# Design review: a minibinder against a Planktothrix WD40 protein

The target, a putative WD40 repeat-containing protein from Planktothrix: MGVGTRRLNCGMYTAKGKIATLTGHSDFVRSVAFSPDGRTSASGSDDNTIKLWDVQKQQQIATLTGHSHFVRSEAFTPDGRTSASGSDDNTIKLWDVQKQQQIATLTGHSHFVRSVAFSPDGRTLASGSLDTTIKLWDVQSQGQIATLTGHSDVVYSVAFSPDGRTLASGSWDTTIKLWKRQ

The starting design, a 63-residue minibinder: DEERKAKVHYRTQSREDSRNYRKAAKGAGPEERRRLLAQLLQSLSALSRQYLEDLAEARRAAQ

Structure prediction before any mutation:
Amino acid sequence: MGVGTRRLNCGMYTAKGKIATLTGHSDFVRSVAFSPDGRTSASGSDDNTIKLWDVQKQQQIATLTGHSHFVRSEAFTPDGRTSASGSDDNTIKLWDVQKQQQIATLTGHSHFVRSVAFSPDGRTLASGSLDTTIKLWDVQSQGQIATLTGHSDVVYSVAFSPDGRTLASGSWDTTIKLWKRQ
Amino acid sequence: DEERKAKVHYRTQSREDSRNYRKAAKGAGPEERRRLLAQLLQSLSALSRQYLEDLAEARRAAQ
Repeated sequence: MGVGTRRLNCGMYTAKGKIATLTGHSDFVRSVAFSPDGRTSASGSDDNTIKLWDVQKQQQIATLTGHSHFVRSEAFTPDGRTSASGSDDNTIKLWDVQKQQQIATLTGHSHFVRSVAFSPDGRTLASGSLDTTIKLWDVQSQGQIATLTGHSDVVYSVAFSPDGRTLASGSWDTTIKLWKRQ
Repeated sequence: DEERKAKVHYRTQSREDSRNYRKAAKGAGPEERRRLLAQLLQSLSALSRQYLEDLAEARRAAQ
């Protein structure tokens, strides 16, 4: 490797870069997420389950059951203790990662929930739905804080800025909306 | 097998309904687009309900 030619290392992605295939779901896997420490992964599937995986050991840790339809989105709190799942059963579920148990079902959306995201402080969850709304939820109380309206079509994606002051949403209305918290 | 057939049918129909919505909504005004979306969401809810019923029936028949 020449000192003056470090850019030639852009070929680091090769077929040899794949380290494992994790099997266990019985249908399409729609979503994956890592816990913040990278040691745990969650996958959401059309088999109506979430699976938790040990990344280092390349092994399934758990199957989280409870959703009655396809699981479309996963997220972890920043401390990795809680995960959220969004489903075509119109609900969000919160899970205790260590105990591998459901904590709550968050109801309120009137159609499929396709995206969930935690704020960087872990206190707020945002969810995007085919009902064209975003909902904000208080993680501790498990109550709905707000419904953000304005998109004219399905909301497929939500994400917080790193400082947690801005939420972005993407929609089939071909727009991205930015929402600020004051 | 019957569970898989129900799931494949649901996926096929929901994909078709979504595709038809997107074609019809292209160039539609706001009021027409709103109407078409409401029809799509109603269709997707009905398909979802039918799928869950088909799944439950398949599971009962297998006991």

The site is made mostly of loops. It mixes acidic target residues (D27, D46, D153) with ring-bearing ones (F28, H69, F70, H111, F112). Binder helix 1 runs from target D27 and F70 toward D153, while helix 2 passes back over target D153, L130, H111 and H69.

All the structures and binding effects described here come from a structure prediction model, and none has been measured in a laboratory. Each round makes one or two substitutions in the incumbent, the best design so far, and is judged against it.

## Round 1: R11->I

Computed binding goes down with R11->I. Binder R11, in helix 1, forms salt bridges with target D27 and D46 and rests against target F28, although it also lies near the positive charge of target R30. Isoleucine keeps only the F28 contact. The lost charge pairing probably outweighs any relief from repulsion, and the starting design stays.

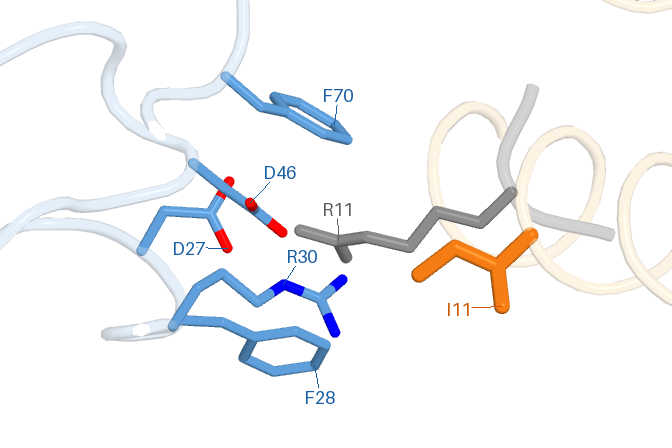
R11->I, with the old side chain in gray, the new one in orange, and target D27, F28, R30, D46 and F70 in blue. Each close-up shows one of several predicted models, with close polar atoms joined by dashes; the text follows the consensus of the predictions, so the two can differ.

## Round 2: L37->F/L52->R

The calculation strongly disfavors L37->F/L52->R, and both substitutions are dropped. In helix 2, binder L37 lies against target D153, while binder L52 only grazes target S68. The variant cannot be placed reliably on the target, so there are no new contacts to interpret. Either the bulky ring or the added charge could be responsible.

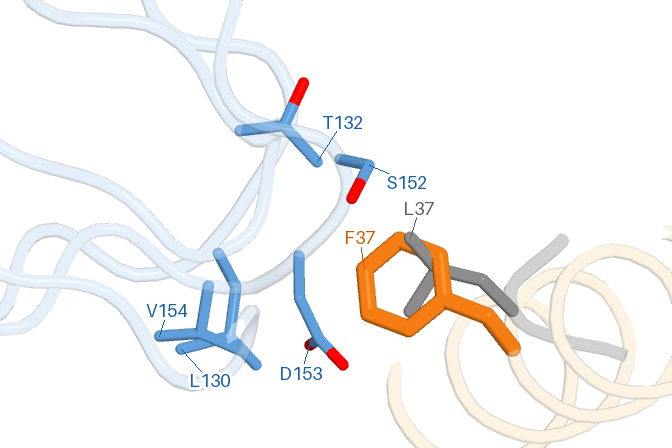
L37->F beside target L130, T132, S152, D153 and V154.

## Round 3: K7->F

K7->F sends computed binding sharply down. Binder K7, in helix 1, pairs with the charge of target D27, touches target F70 and hydrogen-bonds to the backbone of target D46. With phenylalanine, the model finds no dependable bound arrangement. A rigid, nonpolar ring may fit poorly beside these acidic loops. The starting design remains the incumbent.

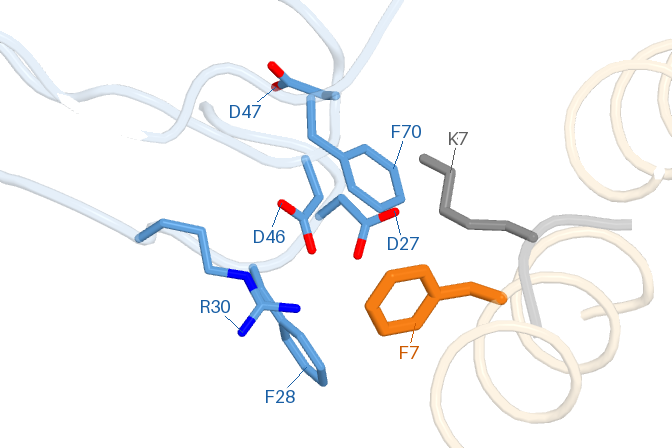
K7->F among target D27, F28, R30, D46, D47 and F70.

## Round 4: K7->G/S18->T

K7->G/S18->T is favored by the calculation and becomes the incumbent. Glycine gives up the lysine's salt bridge and hydrogen bond, barely reaching target D27 and F70. Further along helix 1, threonine settles against target W172, which serine only brushed. Binder R11 also gains contact with target F70, and binder Y51 gains a hydrogen bond to target N48.

This round cannot divide the credit between the two substitutions. It does suggest that losing the lysine's charge is not the whole explanation for round 3.

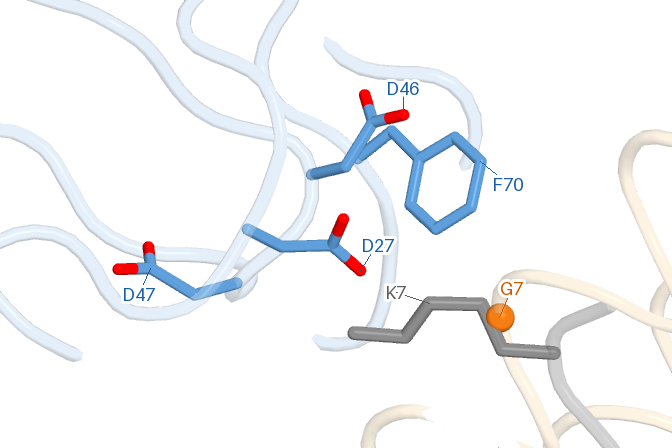
K7->G near target D27, D46, D47 and F70.

## Round 5: T18->S

With T18->S, computed binding falls. This reversal keeps binder G7 and so isolates position 18. Threonine lies against target W172, whereas serine has no lasting target contact, and a new contact between binder Y21 and W172 does not compensate. Threonine's extra methyl group probably suits the broad indole ring. T18 stays, and whether G7 helps by itself remains open.

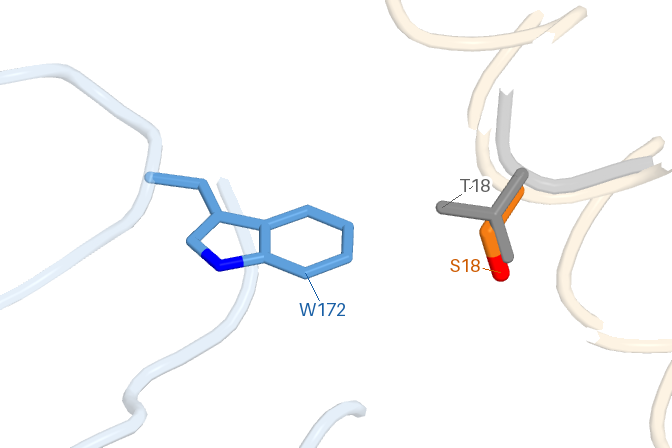
T18->S next to target W172.

## Round 6: L52->Y

L52->Y raises computed binding and is carried forward. In the incumbent, binder L52 contacts only target S68, while tyrosine reaches both S68 and its neighbor H69. The longer, flatter side chain plausibly covers more of this loop, with a hydroxyl that tolerates polar surroundings.

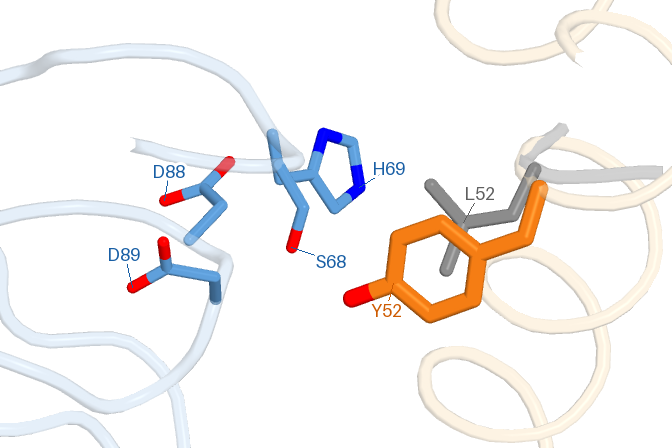
L52->Y with target S68, H69, D88 and D89.

## Round 7: L41->K

The calculation disfavors L41->K, so leucine stays. Binder L41, in helix 2, sits against target H111 and L130, and its backbone hydrogen-bonds to H111. Lysine preserves both H111 interactions but loses L130, suggesting that the nonpolar contact between the two leucines is useful. Elsewhere, binder R11 loses target F70, and binder R4 gains a hydrogen bond to the backbone of target S26.

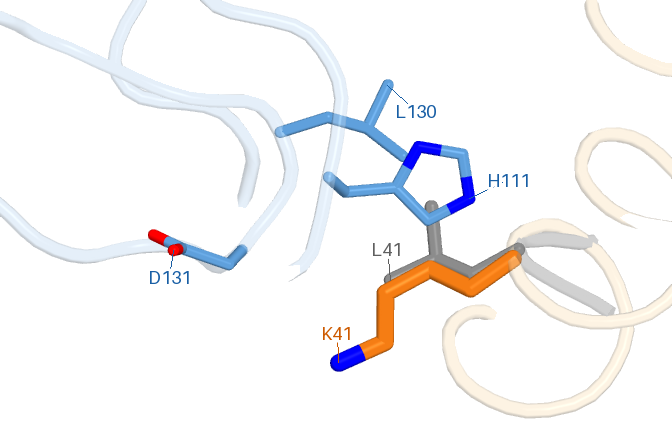
L41->K beside target H111, L130 and D131.

## Round 8: L41->M/S48->F

Computed binding drops steeply for L41->M/S48->F, and neither substitution is kept. In the incumbent, binder L41 covers target H111 and L130, and binder S48 hydrogen-bonds to target H69. The variant yields no trustworthy placement. Putting a large ring where a small hydroxyl meets the target could crowd helix 2, but the methionine's share of the loss cannot be separated out.

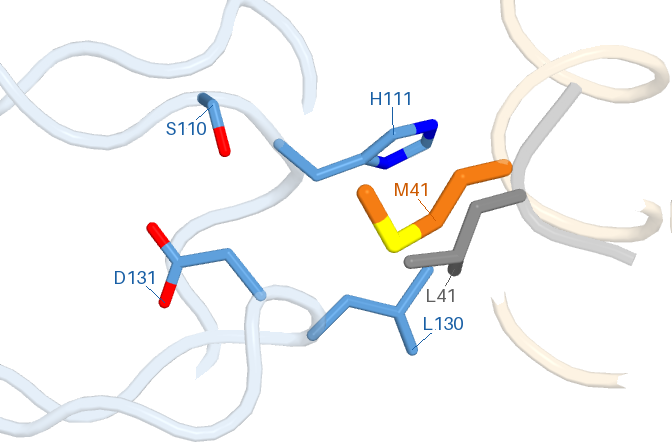
L41->M near target S110, H111, L130 and D131.

## Round 9: R11->I

Applied to the current incumbent, R11->I is heavily disfavored by the calculation and is discarded. Binder R11 here bridges to target D27 and D46 and touches target F28 and F70. With isoleucine, the model no longer settles on a reliable complex. The penalty is larger than in round 1, perhaps because binder K7 is no longer there to supply another salt bridge to D27.

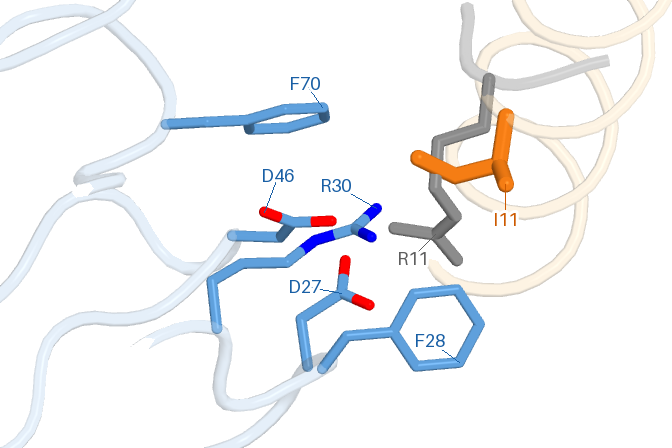
R11->I among target D27, F28, R30, D46 and F70.

## Round 10: L44->M

L44->M brings a large fall in computed binding, and leucine is retained. Binder L44, in helix 2, lies against both target H111 and F112, while methionine holds only F112. Binder R4 gains its hydrogen bond to the target S26 backbone without rescuing the design. Leucine's branched shape may fit the two rings better, though the contact change seems modest for so large an effect.

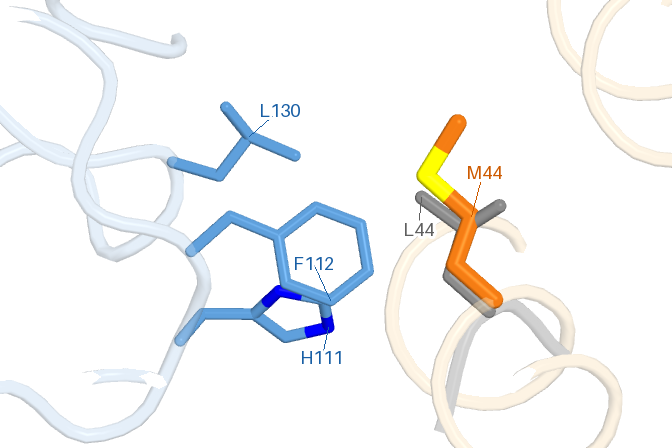
L44->M with target H111, F112 and L130.

## Round 11: Y52->F

Computed binding declines with Y52->F, so tyrosine stays. Binder Y52 rests on target S68 and H69, whereas phenylalanine merely skims S68. Binder L37 also loses target D153, while binder R4 again bonds to the target S26 backbone. A ring alone appears insufficient here. The hydroxyl may help position it, although no hydrogen bond from that group is seen.

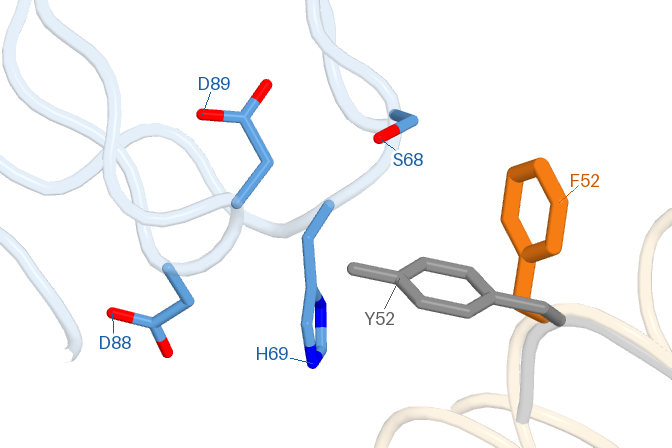
Y52->F beside target S68, H69, D88 and D89.

## Round 12: Y10->F

Computed binding goes up with Y10->F, making this the new incumbent. At this helix 1 position, both side chains contact target H69, F70 and F112. That cluster of rings may prefer a partner with no hydroxyl to bury, but the unchanged contacts do not establish a cause.

Binder R11 loses target F70, and binder R4 gains the hydrogen bond to the target S26 backbone. That bond also appears in disfavored variants, so it is a weak explanation for the gain.

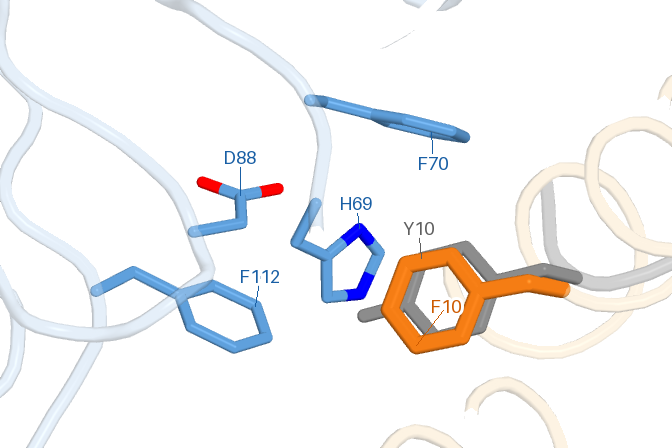
Y10->F among target H69, F70, D88 and F112.

## Round 13: R11->N

R11->N is disfavored by the calculation and is set aside. Asparagine hydrogen-bonds to target R30 and D46 and touches target F70, in place of arginine's salt bridges to target D27 and D46 and its contact with target F28. Neutral hydrogen bonds seem an incomplete replacement for a positive charge between two acids.

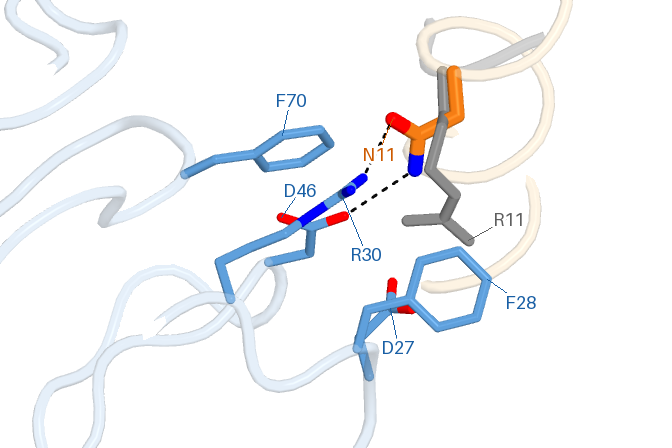
R11->N near target D27, F28, R30, D46 and F70.

## Round 14: Y52->Q

Y52->Q leaves computed binding about level, and the incumbent keeps tyrosine. Glutamine exchanges the ring's packing against target S68 and H69 for a hydrogen bond to the S68 backbone, while binder R11 regains target F70. This loop can apparently be engaged about equally well by packing or by a polar bond.

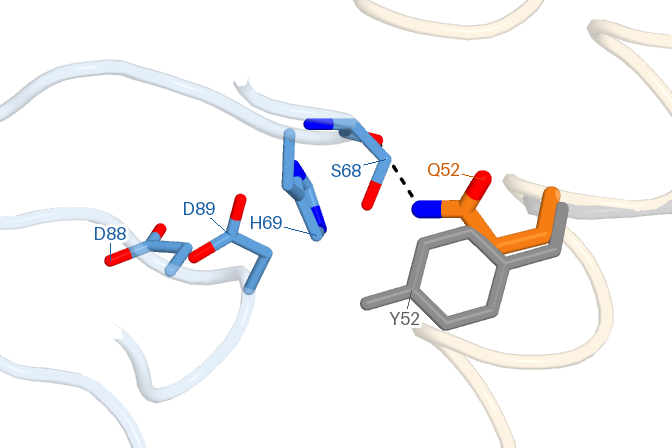
Y52->Q with target S68, H69, D88 and D89.

## Round 15: R11->Y

R11->Y lowers computed binding and is not adopted. Tyrosine lies against target F28 and R30, turning a meeting of like charges into a packing contact. It cannot, however, replace arginine's salt bridges to target D27 and D46, which again appear to be worth more.

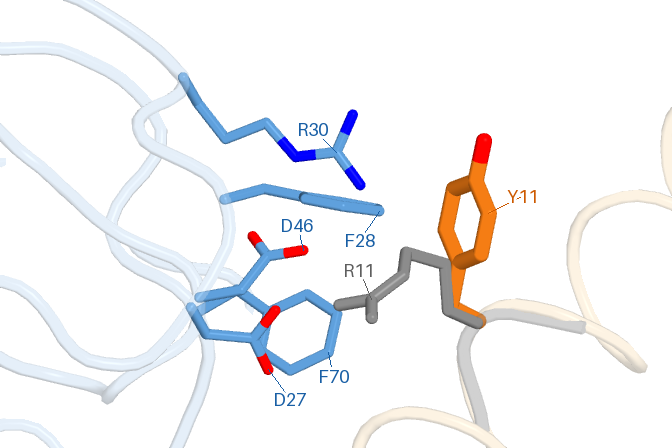
R11->Y beside target D27, F28, R30, D46 and F70.

## Round 16: R33->K

Computed binding is essentially unchanged by R33->K, and arginine stays. Binder R33, in helix 2, forms a salt bridge with target D153 and a hydrogen bond to the backbone of target W172. Lysine makes no persistent target contact, while binder R11 picks up target F70. The R33 interactions may therefore add little, a reminder that a salt bridge in a model need not be an important one.

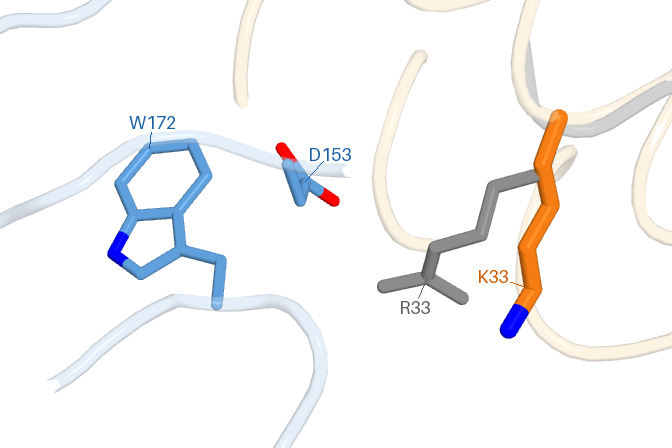
R33->K next to target D153 and W172.

## Round 17: R11->H

The calculation strongly disfavors R11->H, and the incumbent stands. Histidine keeps the contact with target F28 and hydrogen-bonds to target R30, but the salt bridges to target D27 and D46 disappear. Being shorter and mostly uncharged, it is probably ill suited to spanning those acids. The contacts do not explain why it costs more than asparagine or tyrosine.

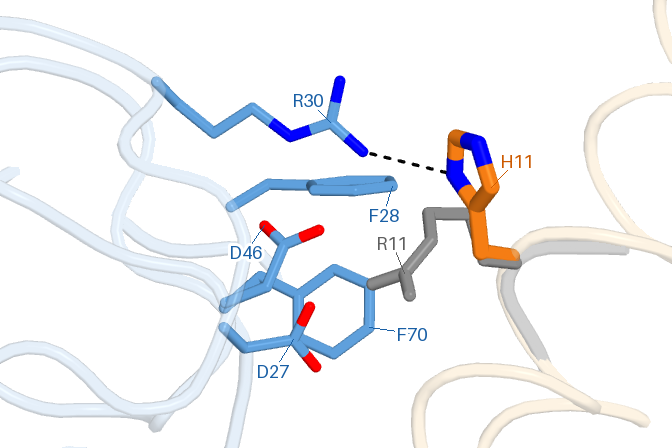
R11->H among target D27, F28, R30, D46 and F70.

## Round 18: L55->I

L55->I makes little difference to computed binding and is not carried forward. Binder L55, late in helix 2, only brushes target N48 and S68, and isoleucine has no consistent contact. The variant also loses the salt bridge from binder R4 to target D27 and the hydrogen bond from binder S48 to target H69. Position 55 looks peripheral, and neither lost interaction appears essential.

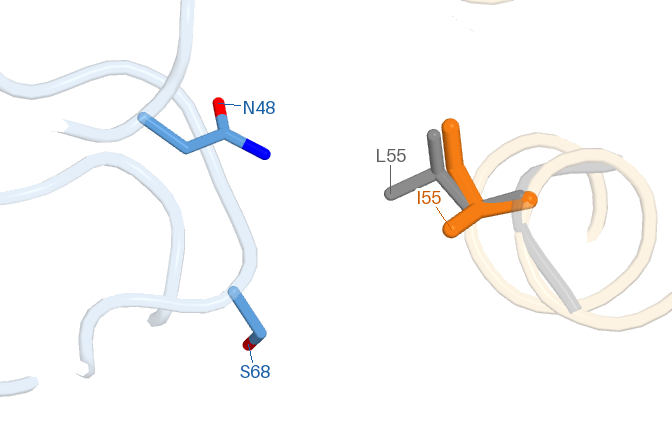
L55->I near target N48 and S68.

## The resulting design

The best design overall is the incumbent from round 12, carrying K7->G/Y10->F/S18->T/L52->Y. Its computed binding is far above that of the starting design, and its interface is predicted with confidence.

Its sequence: DEERKAGVHFRTQSREDTRNYRKAAKGAGPEERRRLLAQLLQSLSALSRQYYEDLAEARRAAQ

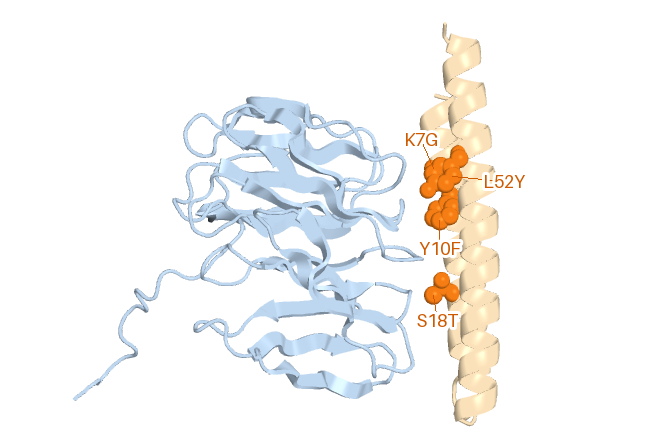
The whole final complex, with the target in pale blue, the binder in pale orange and the side chains that differ from the start as orange spheres.

## What the target wants from a binder

On helix 1, the predictions favor arginine at binder position 11, spanning target D27 and D46. Isoleucine, asparagine, tyrosine and histidine all lower computed binding there. They also favor phenylalanine over tyrosine at position 10, against target H69, F70 and F112, and threonine over serine at position 18, against target W172. Glycine is acceptable at position 7 alongside T18, but phenylalanine is best avoided there.

On helix 2, the predictions favor leucine at binder positions 41 and 44, together covering target H111, F112 and L130. Lysine at 41 is disfavored, and even methionine at 44 is costly. Position 52 is best served by a side chain that engages the target S68 loop, with tyrosine and glutamine about equal and leucine and phenylalanine behind tyrosine.

The pairs L37->F/L52->R and L41->M/S48->F are strongly disfavored, though no single member can be blamed. Binder positions 33 and 55 accept conservative substitutions with little predicted effect, which makes them reasonable places to vary while the central contacts are kept.